# Shaping a nanobody against the RCK C-terminal domain of APJL_0985

The target is the RCK C-terminal domain of APJL_0985, a putative transport protein from Actinobacillus pleuropneumoniae serotype 3.

Target sequence: QEFDNNQNQQKEGLDTLNVRLTNPNLGGLKLKEIPDFESHTVIYSRLKRNDQLIVPNVDTVLNVGDVLHLVGEKATLHKMQLILGE

Starting nanobody: QVQLQESGGGLVQAGGSLRLSCAVSGSSVSNNDMDWYRQAPGKQRELVASLDIVGSADYADSVKGRFTITRDNAKNTVYLQMNSLKPEDTAVYYCHAIQYPGLGSNEYTDYWGQGTQVTVSS

Folding the sequences together gives this model.
């Protein structure tokens, strides 16, 4: 309540979202090639592919069907969900 | 300077349990993505458990339901509880930490421990 102003510190207000990559226009692209990637608004912390867990980097090539674990502010995560698919 | 030190490895019979510890200095465990990897002889290193900065855990399918990653912020330590161990879990286990410079950056700095041997006998 009265502490709501502290929610904007770097870790406060962070949320997570798992998004399955269903946008076919993004298959075969590197992580850094996703639209709005350079905004620096989310972290792609993990990728799950074929039952394997991977820590992606900016050069990781994406496949349709990958599950991406995102960390960021709620509004930004919803924006990324629209880009990536469900 | 960030340093990671694993402990708790050893020899255990199949079906047994071990808890690995990773003591972290030079950074708070809560500010890092924390991972456990393992590498068996002749195999590539594989990621088995991850814990992100907001506390969400993920596991490789081969260990899901048997291994649990946790952290203790007061002790600045990450744990891997390994239950129902199988000979196939025999490997050197490595603690791994990832620091991101900020939100929206997937350029990161990472740090590795020296590893601790886990041997599961049949």
């Amino acid at each position: 309540q009265e502490f709501d102003n502290n929610q904007n510190q770097q870790k406060e207000g962070l949320d997570t979202l798992n998004v399955r990559l269903t946008n076919p226009n993004l298959g075969g692209l590197k992580l850094k090639e996703i639209p709005d990637f350079e905004s620096h608004t989310v972290i792609y912390s993990r990728l799950k592919r074929n039952d394997q867990l991977i820590v992606p980097n900016v050069d990781t090539v994406l496949n349709v069907g990958d599950v991406l674990h995102l960390v960021g502010e709620k509004a930004t995560l919803h924006k990324m969900q629209l880009i990536l698919g469900e | 300077q960030v340093q990671l030190q694993e402990s708790g490895g050893g020899l255990v019979q199949a079906g047994g349990s071990l808890r690995l510890s990773c003591a972290v200095s030079g950074s708070s465990v809560s500010n890092n993505d924390m991972d456990w990897y393992r590498q068996a002889p002749g195999k590539q290193r594989e990621l088995v458990a991850s814990l992100d900065i907001v506390g969400s855990a993920d596991y490789a399918d081969s260990v899901k339901g048997r291994f649990t990653i946790t952290r203790d912020n007061a002790k600045n330590t990450v744990y891997l509880q390994m239950n129902s161990l199988k000979p196939e879990d025999t490997a050197v286990y490595y603690c791994h930490a990832i620091q991101y410079p900020g939100l929206g950056s997937n350029e990161y700095t990472d740090y590795w421990g020296q590893g601790t041997q886990v041997t599961v006998s049949s």

The site centres on target strand residues Ile43 to Arg46, His69 and Val71, with neighbouring loops and a short helix carrying Phe37. The nanobody's CDR2 sits against target Arg46, His69 and Val71, its CDR3 lies along target Thr41 to Tyr44, and framework Leu47 covers target Leu53 and Ile54.

Every structure and binding outcome here is a computer prediction, with nothing measured. Each round mutates the working design, the best nanobody so far, and is compared with it. Numbering is sequential along each chain, without an antibody scheme.

## Round 1

Q: What does p.Tyr100Pro + p.Gly104Arg + p.Ser105Tyr do to CDR3?

A: Computed binding goes down, so the starting design stays. Pro100 still rests on target Ile43, but Arg104 trades glycine's backbone hydrogen bond with target Val42 for contact with target Thr41. Tyr105 finds no lasting partner, and nanobody Asn106 lets go of target Leu31 and Tyr44. The loop probably fits this strand edge less well.

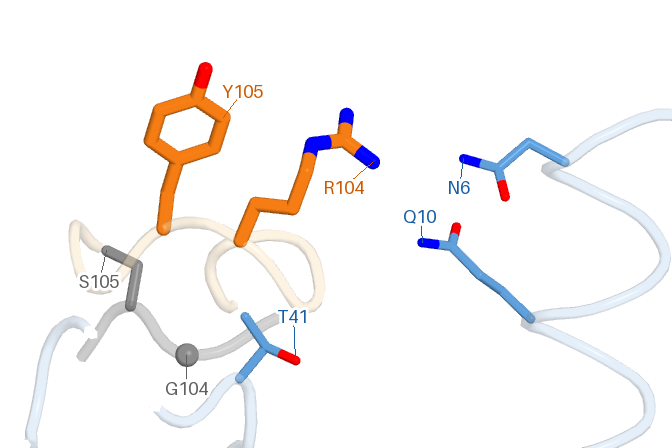
The p.Gly104Arg + p.Ser105Tyr mutations near target Asn6, Gln10 and Thr41, with the old binder laid onto the new pose, old side chains gray, new ones orange and target residues blue. These views use one predicted model apiece and draw its polar contacts as dashes; the text goes by what most predictions agree on, which may be fewer bonds.

## Round 2

Q: How does p.Asp33Gln + p.Ser56Trp + p.Gly102Ser fare?

A: It brings a predicted gain and becomes the working design. In CDR1, Asp33 only grazed target Ser45, whereas the longer, neutral Gln33 hydrogen bonds to its backbone. Trp56 in CDR2 gains a backbone hydrogen bond to target Arg46, while Ser102 in CDR3 makes little contact. Nanobody Asp58 also forms a salt bridge with target Lys48. The new polar links may explain the gain, though no single mutation can claim it.

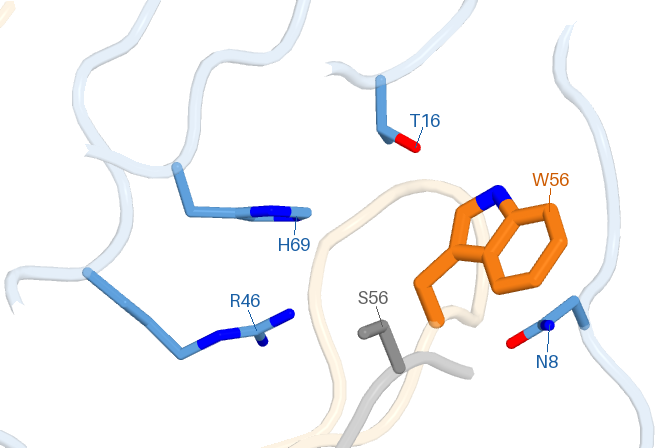
The p.Ser56Trp mutation beside target Thr16, Arg46 and His69.

## Round 3

Q: What happens with p.Asn106Trp in CDR3?

A: Predicted affinity is lower, and Asn106 stays. Asparagine hydrogen bonds to the backbone of target Val42 and Tyr44. Tryptophan gives up those bonds to lie against target Leu31, Phe37, Tyr44 and Val58, while nanobody Glu107 and Tyr108 lose contacts. The patch is hydrophobic, but so large a ring may displace the rest of the loop.

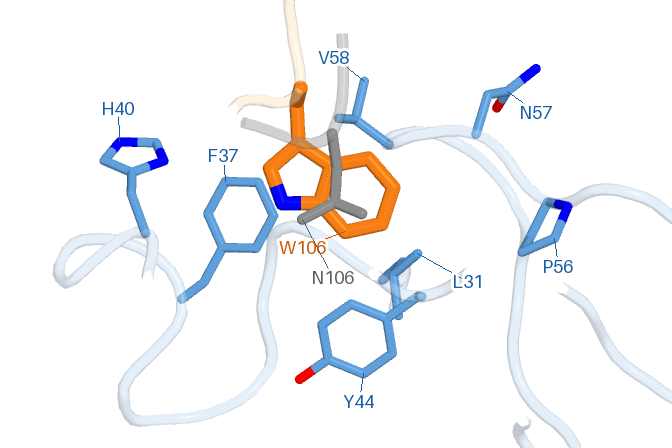
The p.Asn106Trp mutation among target Leu31, Phe37, Tyr44 and Val58.

## Round 4

Q: And p.Tyr100Trp + p.Asn106Lys?

A: Computed binding is essentially unchanged, and neither mutation is kept. Trp100 extends the contact with target Ile43 to Ser45. Lys106 leaves the strand to hydrogen bond with the backbone of target Phe37 and His40. Nanobody Glu107 and Tyr108 each lose a contact, so gains and losses may cancel.

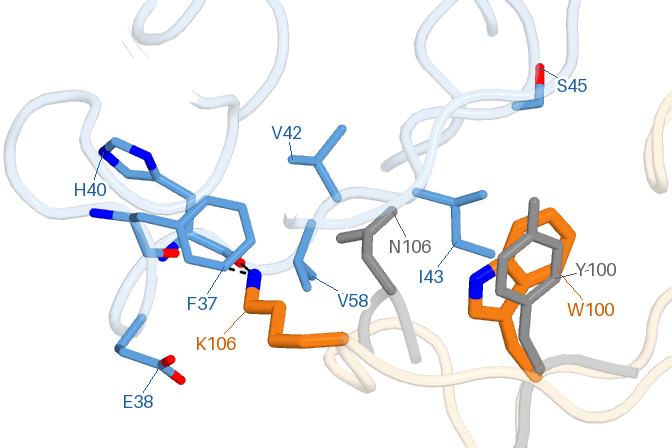
The p.Tyr100Trp + p.Asn106Lys mutations with target Phe37, His40, Ile43 and Ser45.

## Round 5

Q: Where does p.Pro101Gly + p.Asn106Ala lead?

A: The variant is predicted to bind more tightly and takes over as the working design. Position 101 has no consistent target contact before or after. Ala106 drops asparagine's hydrogen bonds but still touches target Phe37. The nanobody repositions, bringing its Leu47 onto target Val55 and its Ile53 onto target Leu14. A more flexible CDR3 with a small tip may let it settle better.

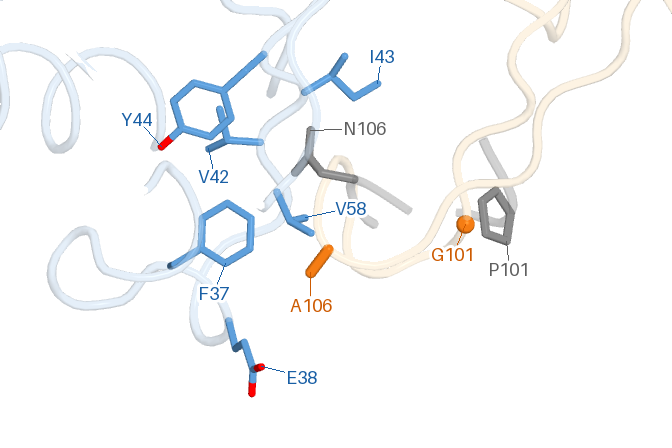
The p.Pro101Gly + p.Asn106Ala mutations with target Phe37, Val42 and Tyr44.

## Round 6

Q: What comes of p.Ser30Met + p.Tyr100Asn + p.Gly104Asp?

A: A large predicted loss, so all three are dropped. Met30 in CDR1 touches target Asn6 in place of serine's backbone hydrogen bond to target Lys11. Asn100 only skims target Ile43, where tyrosine packed, and Asp104 merely brushes target His40. The pose moves too. Swapping a ring for a small polar group beside isoleucine is one plausible cost.

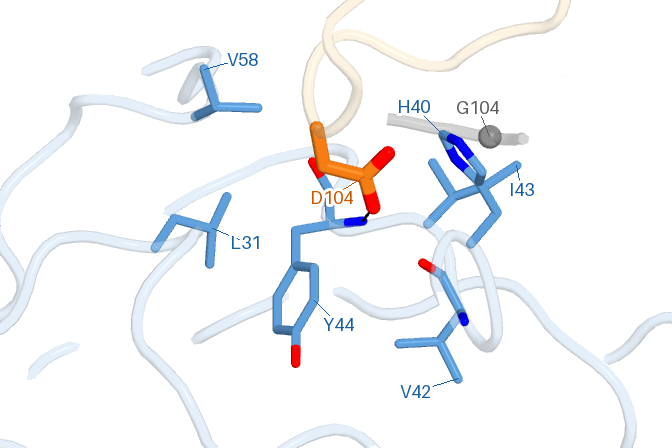
The p.Gly104Asp mutation near target His40, Val42 and Ile43, with the old binder laid onto the new pose.

## Round 7

Q: How does CDR2 take p.Ala57Met + p.Asp58Glu?

A: Computed binding goes down sharply, and the pair is discarded. Ala57 pairs backbone to backbone with target Glu2, a link that Met57 loses. Glu58 keeps aspartate's contacts with target Arg46 and Leu53, but nanobody Ser50 loses its backbone hydrogen bond to that arginine. Longer side chains may not fit this stretch.

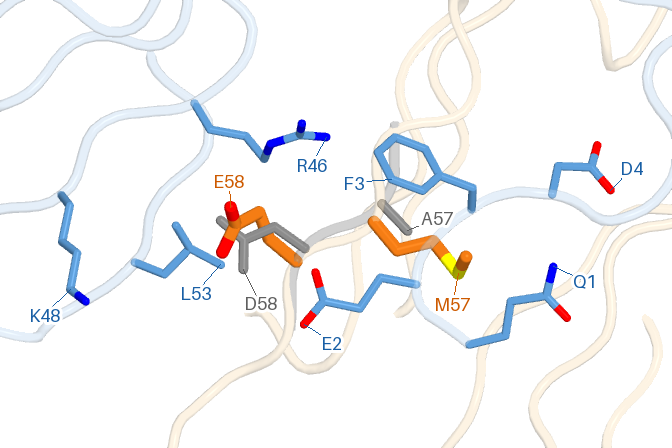
The p.Ala57Met + p.Asp58Glu mutations near target Glu2, Arg46 and Leu53.

## Round 8

Q: What about p.Asp58Tyr + p.Ala106Val + p.Tyr108Thr?

A: Predicted affinity is much lower, and nothing carries forward. Tyr58 adds a hydrogen bond to target His69, Val106 reaches target Glu38 as well as Phe37, and Thr108 loses tyrosine's faint contacts. Meanwhile the pose changes, and nanobody Asp52 and Val54 leave target Val71 and Thr16. Removing a negative charge beside target Arg46 and Lys48 may contribute.

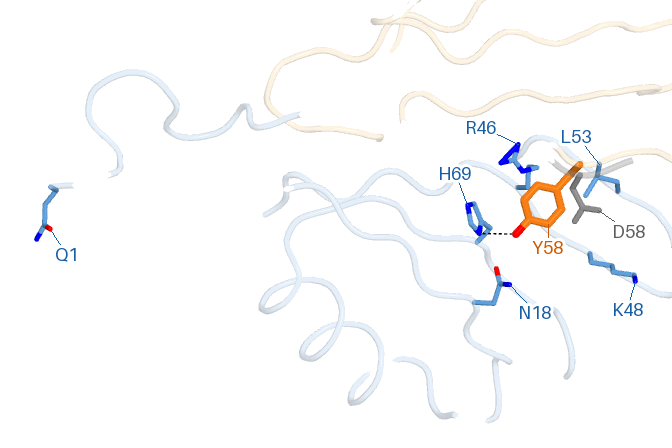
The p.Asp58Tyr mutation among target Arg46, Lys48, Leu53 and His69.

## Round 9

Q: What is the effect of p.Tyr59Phe + p.Ala106Gly?

A: The nanobody is predicted to bind more weakly, so both revert. Without its hydroxyl, CDR2 residue 59 loses its hydrogen bond to target Glu2 and bonds through its backbone to target Lys48. Gly106 lacks the methyl group that met target Phe37. Either deletion could be responsible.

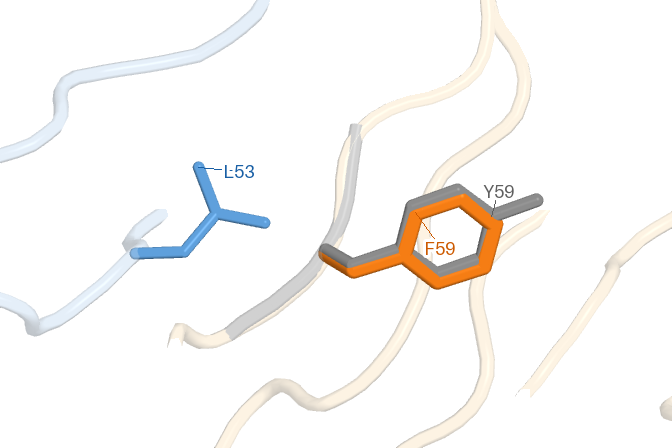
The p.Tyr59Phe mutation near target Leu53, with the old binder laid onto the new pose.

## Round 10

Q: How does p.Asp52Leu + p.Gly55Leu + p.Gly104Arg turn out?

A: Computed binding falls steeply and the variant is set aside. Its placement is too uncertain to read new contacts. In the working design, CDR2's Asp52 hydrogen bonds to target His69, and Gly55 pairs with the backbone of target Asp4. Leucine's side chain cannot hydrogen bond and might crowd the turn, though Arg104 could share the blame.

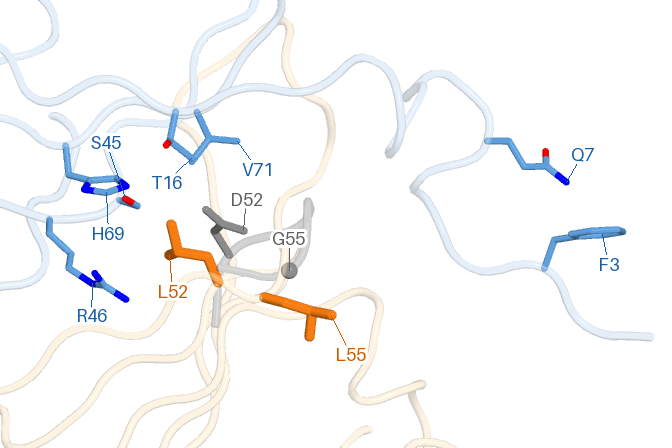
The p.Asp52Leu + p.Gly55Leu mutations with target Phe3, Arg46, His69 and Val71.

## Round 11

Q: What does p.Trp56Ser do on its own?

A: Predicted affinity holds about level, and Trp56 remains. The ring lies against target Gln1, Glu2, Phe3 and Thr16. Serine gives that up, but keeps the backbone hydrogen bond to target Arg46 and adds one from its side chain. The ring appears dispensable here, perhaps because the new bond compensates.

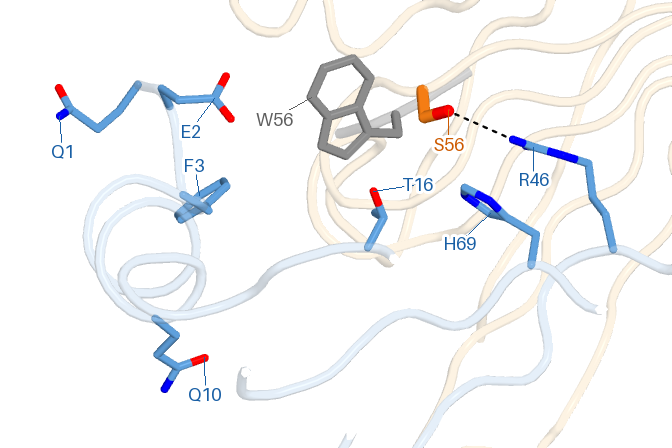
The p.Trp56Ser mutation beside target Glu2, Phe3, Thr16 and Arg46.

## Round 12

Q: And p.Gly104Arg by itself?

A: A predicted loss, so glycine stays. Where glycine only skirts target Thr41 to Ile43, arginine leans on Thr41 and forms a salt bridge with target Glu73. Yet nanobody Gln33 and Ile53 lose their packing on target Ser45 and Leu14. An exposed salt bridge may be too little to pay for disturbing the fit.

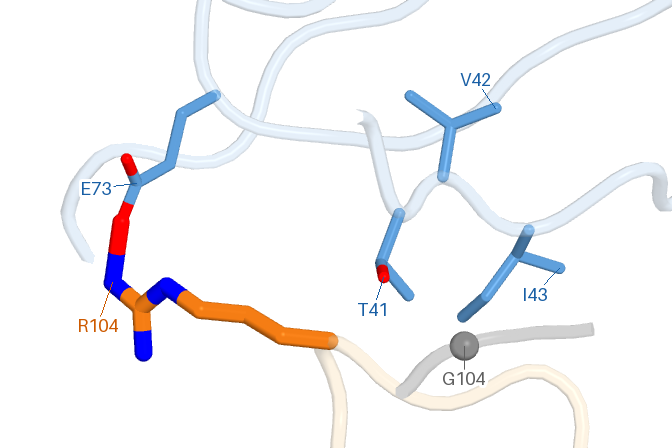
The p.Gly104Arg mutation with target Thr41, Ile43 and Glu73.

## Round 13

Q: What follows from p.Trp56Pro + p.Asp58Tyr?

A: The variant is predicted to bind far more weakly and is not kept. No reliable pose emerges. Both original residues contact target Arg46. Proline may distort the backbone that bonds to it, while tyrosine removes a complementary charge, but their effects cannot be separated.

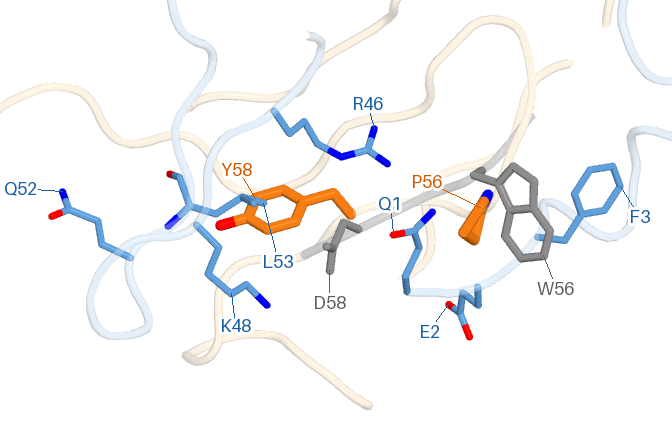
The p.Trp56Pro + p.Asp58Tyr mutations near target Arg46, Lys48 and Leu53, with the variant laid onto the earlier design's pose.

## Round 14

Q: How does the interface respond to p.Val54Tyr + p.Ile98Leu + p.Ala106Glu?

A: With a heavy predicted loss, leaving the working design in place. The pose is again uncertain, so no new contacts can explain it. Tyrosine may be too bulky where CDR2's Val54 meets target Thr16, and Glu106 would put a negative charge near target Phe37 and Glu38. Ile98 had only a marginal contact with target Val55.

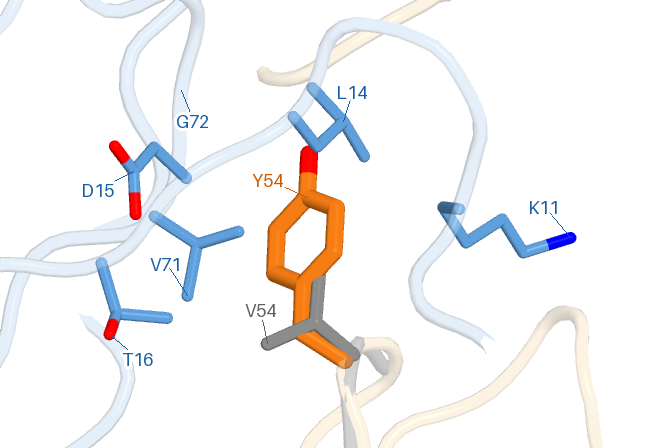
The p.Val54Tyr mutation near target Leu14, Thr16 and Val71, with the variant laid onto the earlier design's pose.

## Round 15

Q: What does p.Ser50Tyr + p.Tyr59Asp + p.Ala106Arg change?

A: Computed binding goes down a long way, and the set is rejected. In CDR2, Tyr50 spreads over target Arg46, Leu53 and His69 but forfeits serine's hydrogen bonds to the arginine. Asp59 loses target Glu2, while Arg106 still meets target Phe37. The nanobody shifts and its Leu47 leaves target Ile54 and Val55, suggesting that the added bulk pries the surfaces apart.

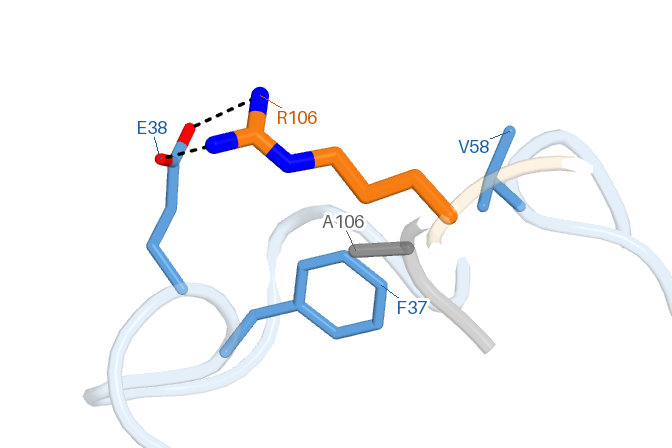
The p.Ala106Arg mutation with target Phe37, Glu38 and Val58.

## Round 16

Q: What happens with p.Gly104Ser?

A: Predicted affinity is higher, and the mutation is kept. Like glycine, serine only lightly touches target Thr41 to Ile43, now also brushing target His40, so its own contacts do not explain the gain. Nanobody Gln33 adds a hydrogen bond to target Ser45, and Leu103 reaches target Leu14. Serine may steady the loop without arginine's bulk.

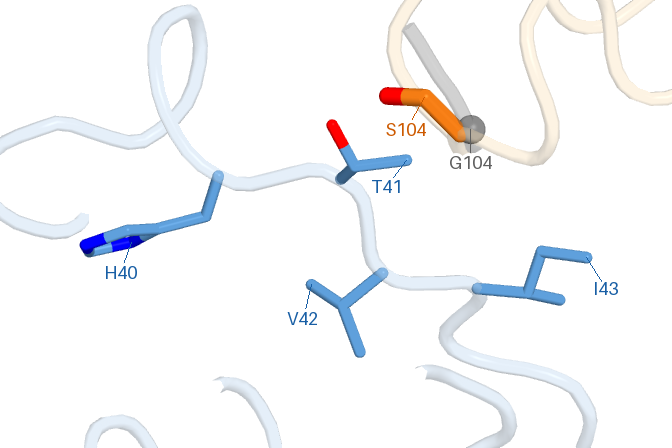
The p.Gly104Ser mutation beside target His40, Thr41, Val42 and Ile43.

## The resulting design

The best design carries p.Asp33Gln + p.Ser56Trp + p.Pro101Gly + p.Gly102Ser + p.Gly104Ser + p.Asn106Ala. It is predicted to bind far more tightly than the start, with a confidently modelled interface.

Final nanobody: QVQLQESGGGLVQAGGSLRLSCAVSGSSVSNNQMDWYRQAPGKQRELVASLDIVGWADYADSVKGRFTITRDNAKNTVYLQMNSLKPEDTAVYYCHAIQYGSLSSAEYTDYWGQGTQVTVSS

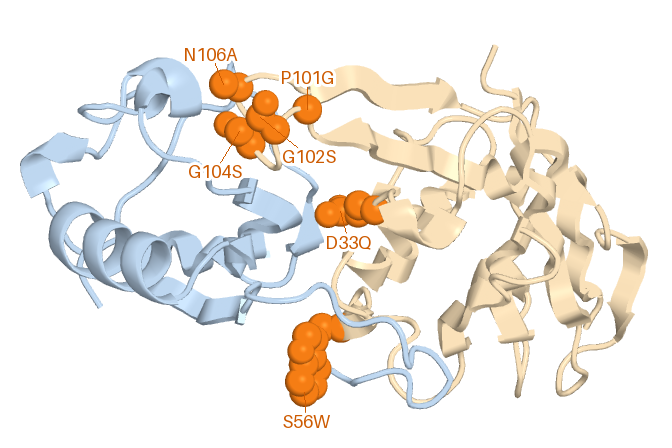
The whole final complex, with the target pale blue, the binder pale orange and side chains that differ from the start as orange spheres.

## What this target wants

The predictions favor a close-fitting, partly polar CDR2. Nanobody Ser50 hydrogen bonds to target Arg46, Asp52 to target His69, and Asp58 pairs with target Lys48. Small Gly55 and Ala57 make backbone bonds with the target's N-terminal segment, and position 56 accepts tryptophan or serine. In CDR1, Gln33 supplies hydrogen bonds to target Ser45.

Around this, the predictions favor hydrophobic cover: nanobody Leu47 on target Leu53 to Val55, Ile53 and Val54 near target Leu14, and a ring at 100 on target Ile43. CDR3 does best with small residues at 104 to 106, where Ser105 bonds to the backbone of target Val42 and Tyr44 and Ala106 meets target Phe37.

The clearest things to avoid are arginine at 104 and tryptophan at 106, each a predicted loss on its own. Enlarging positions 50, 52, 54, 55, 57 or 58 also looks unfavorable, though that evidence comes only from combined mutations.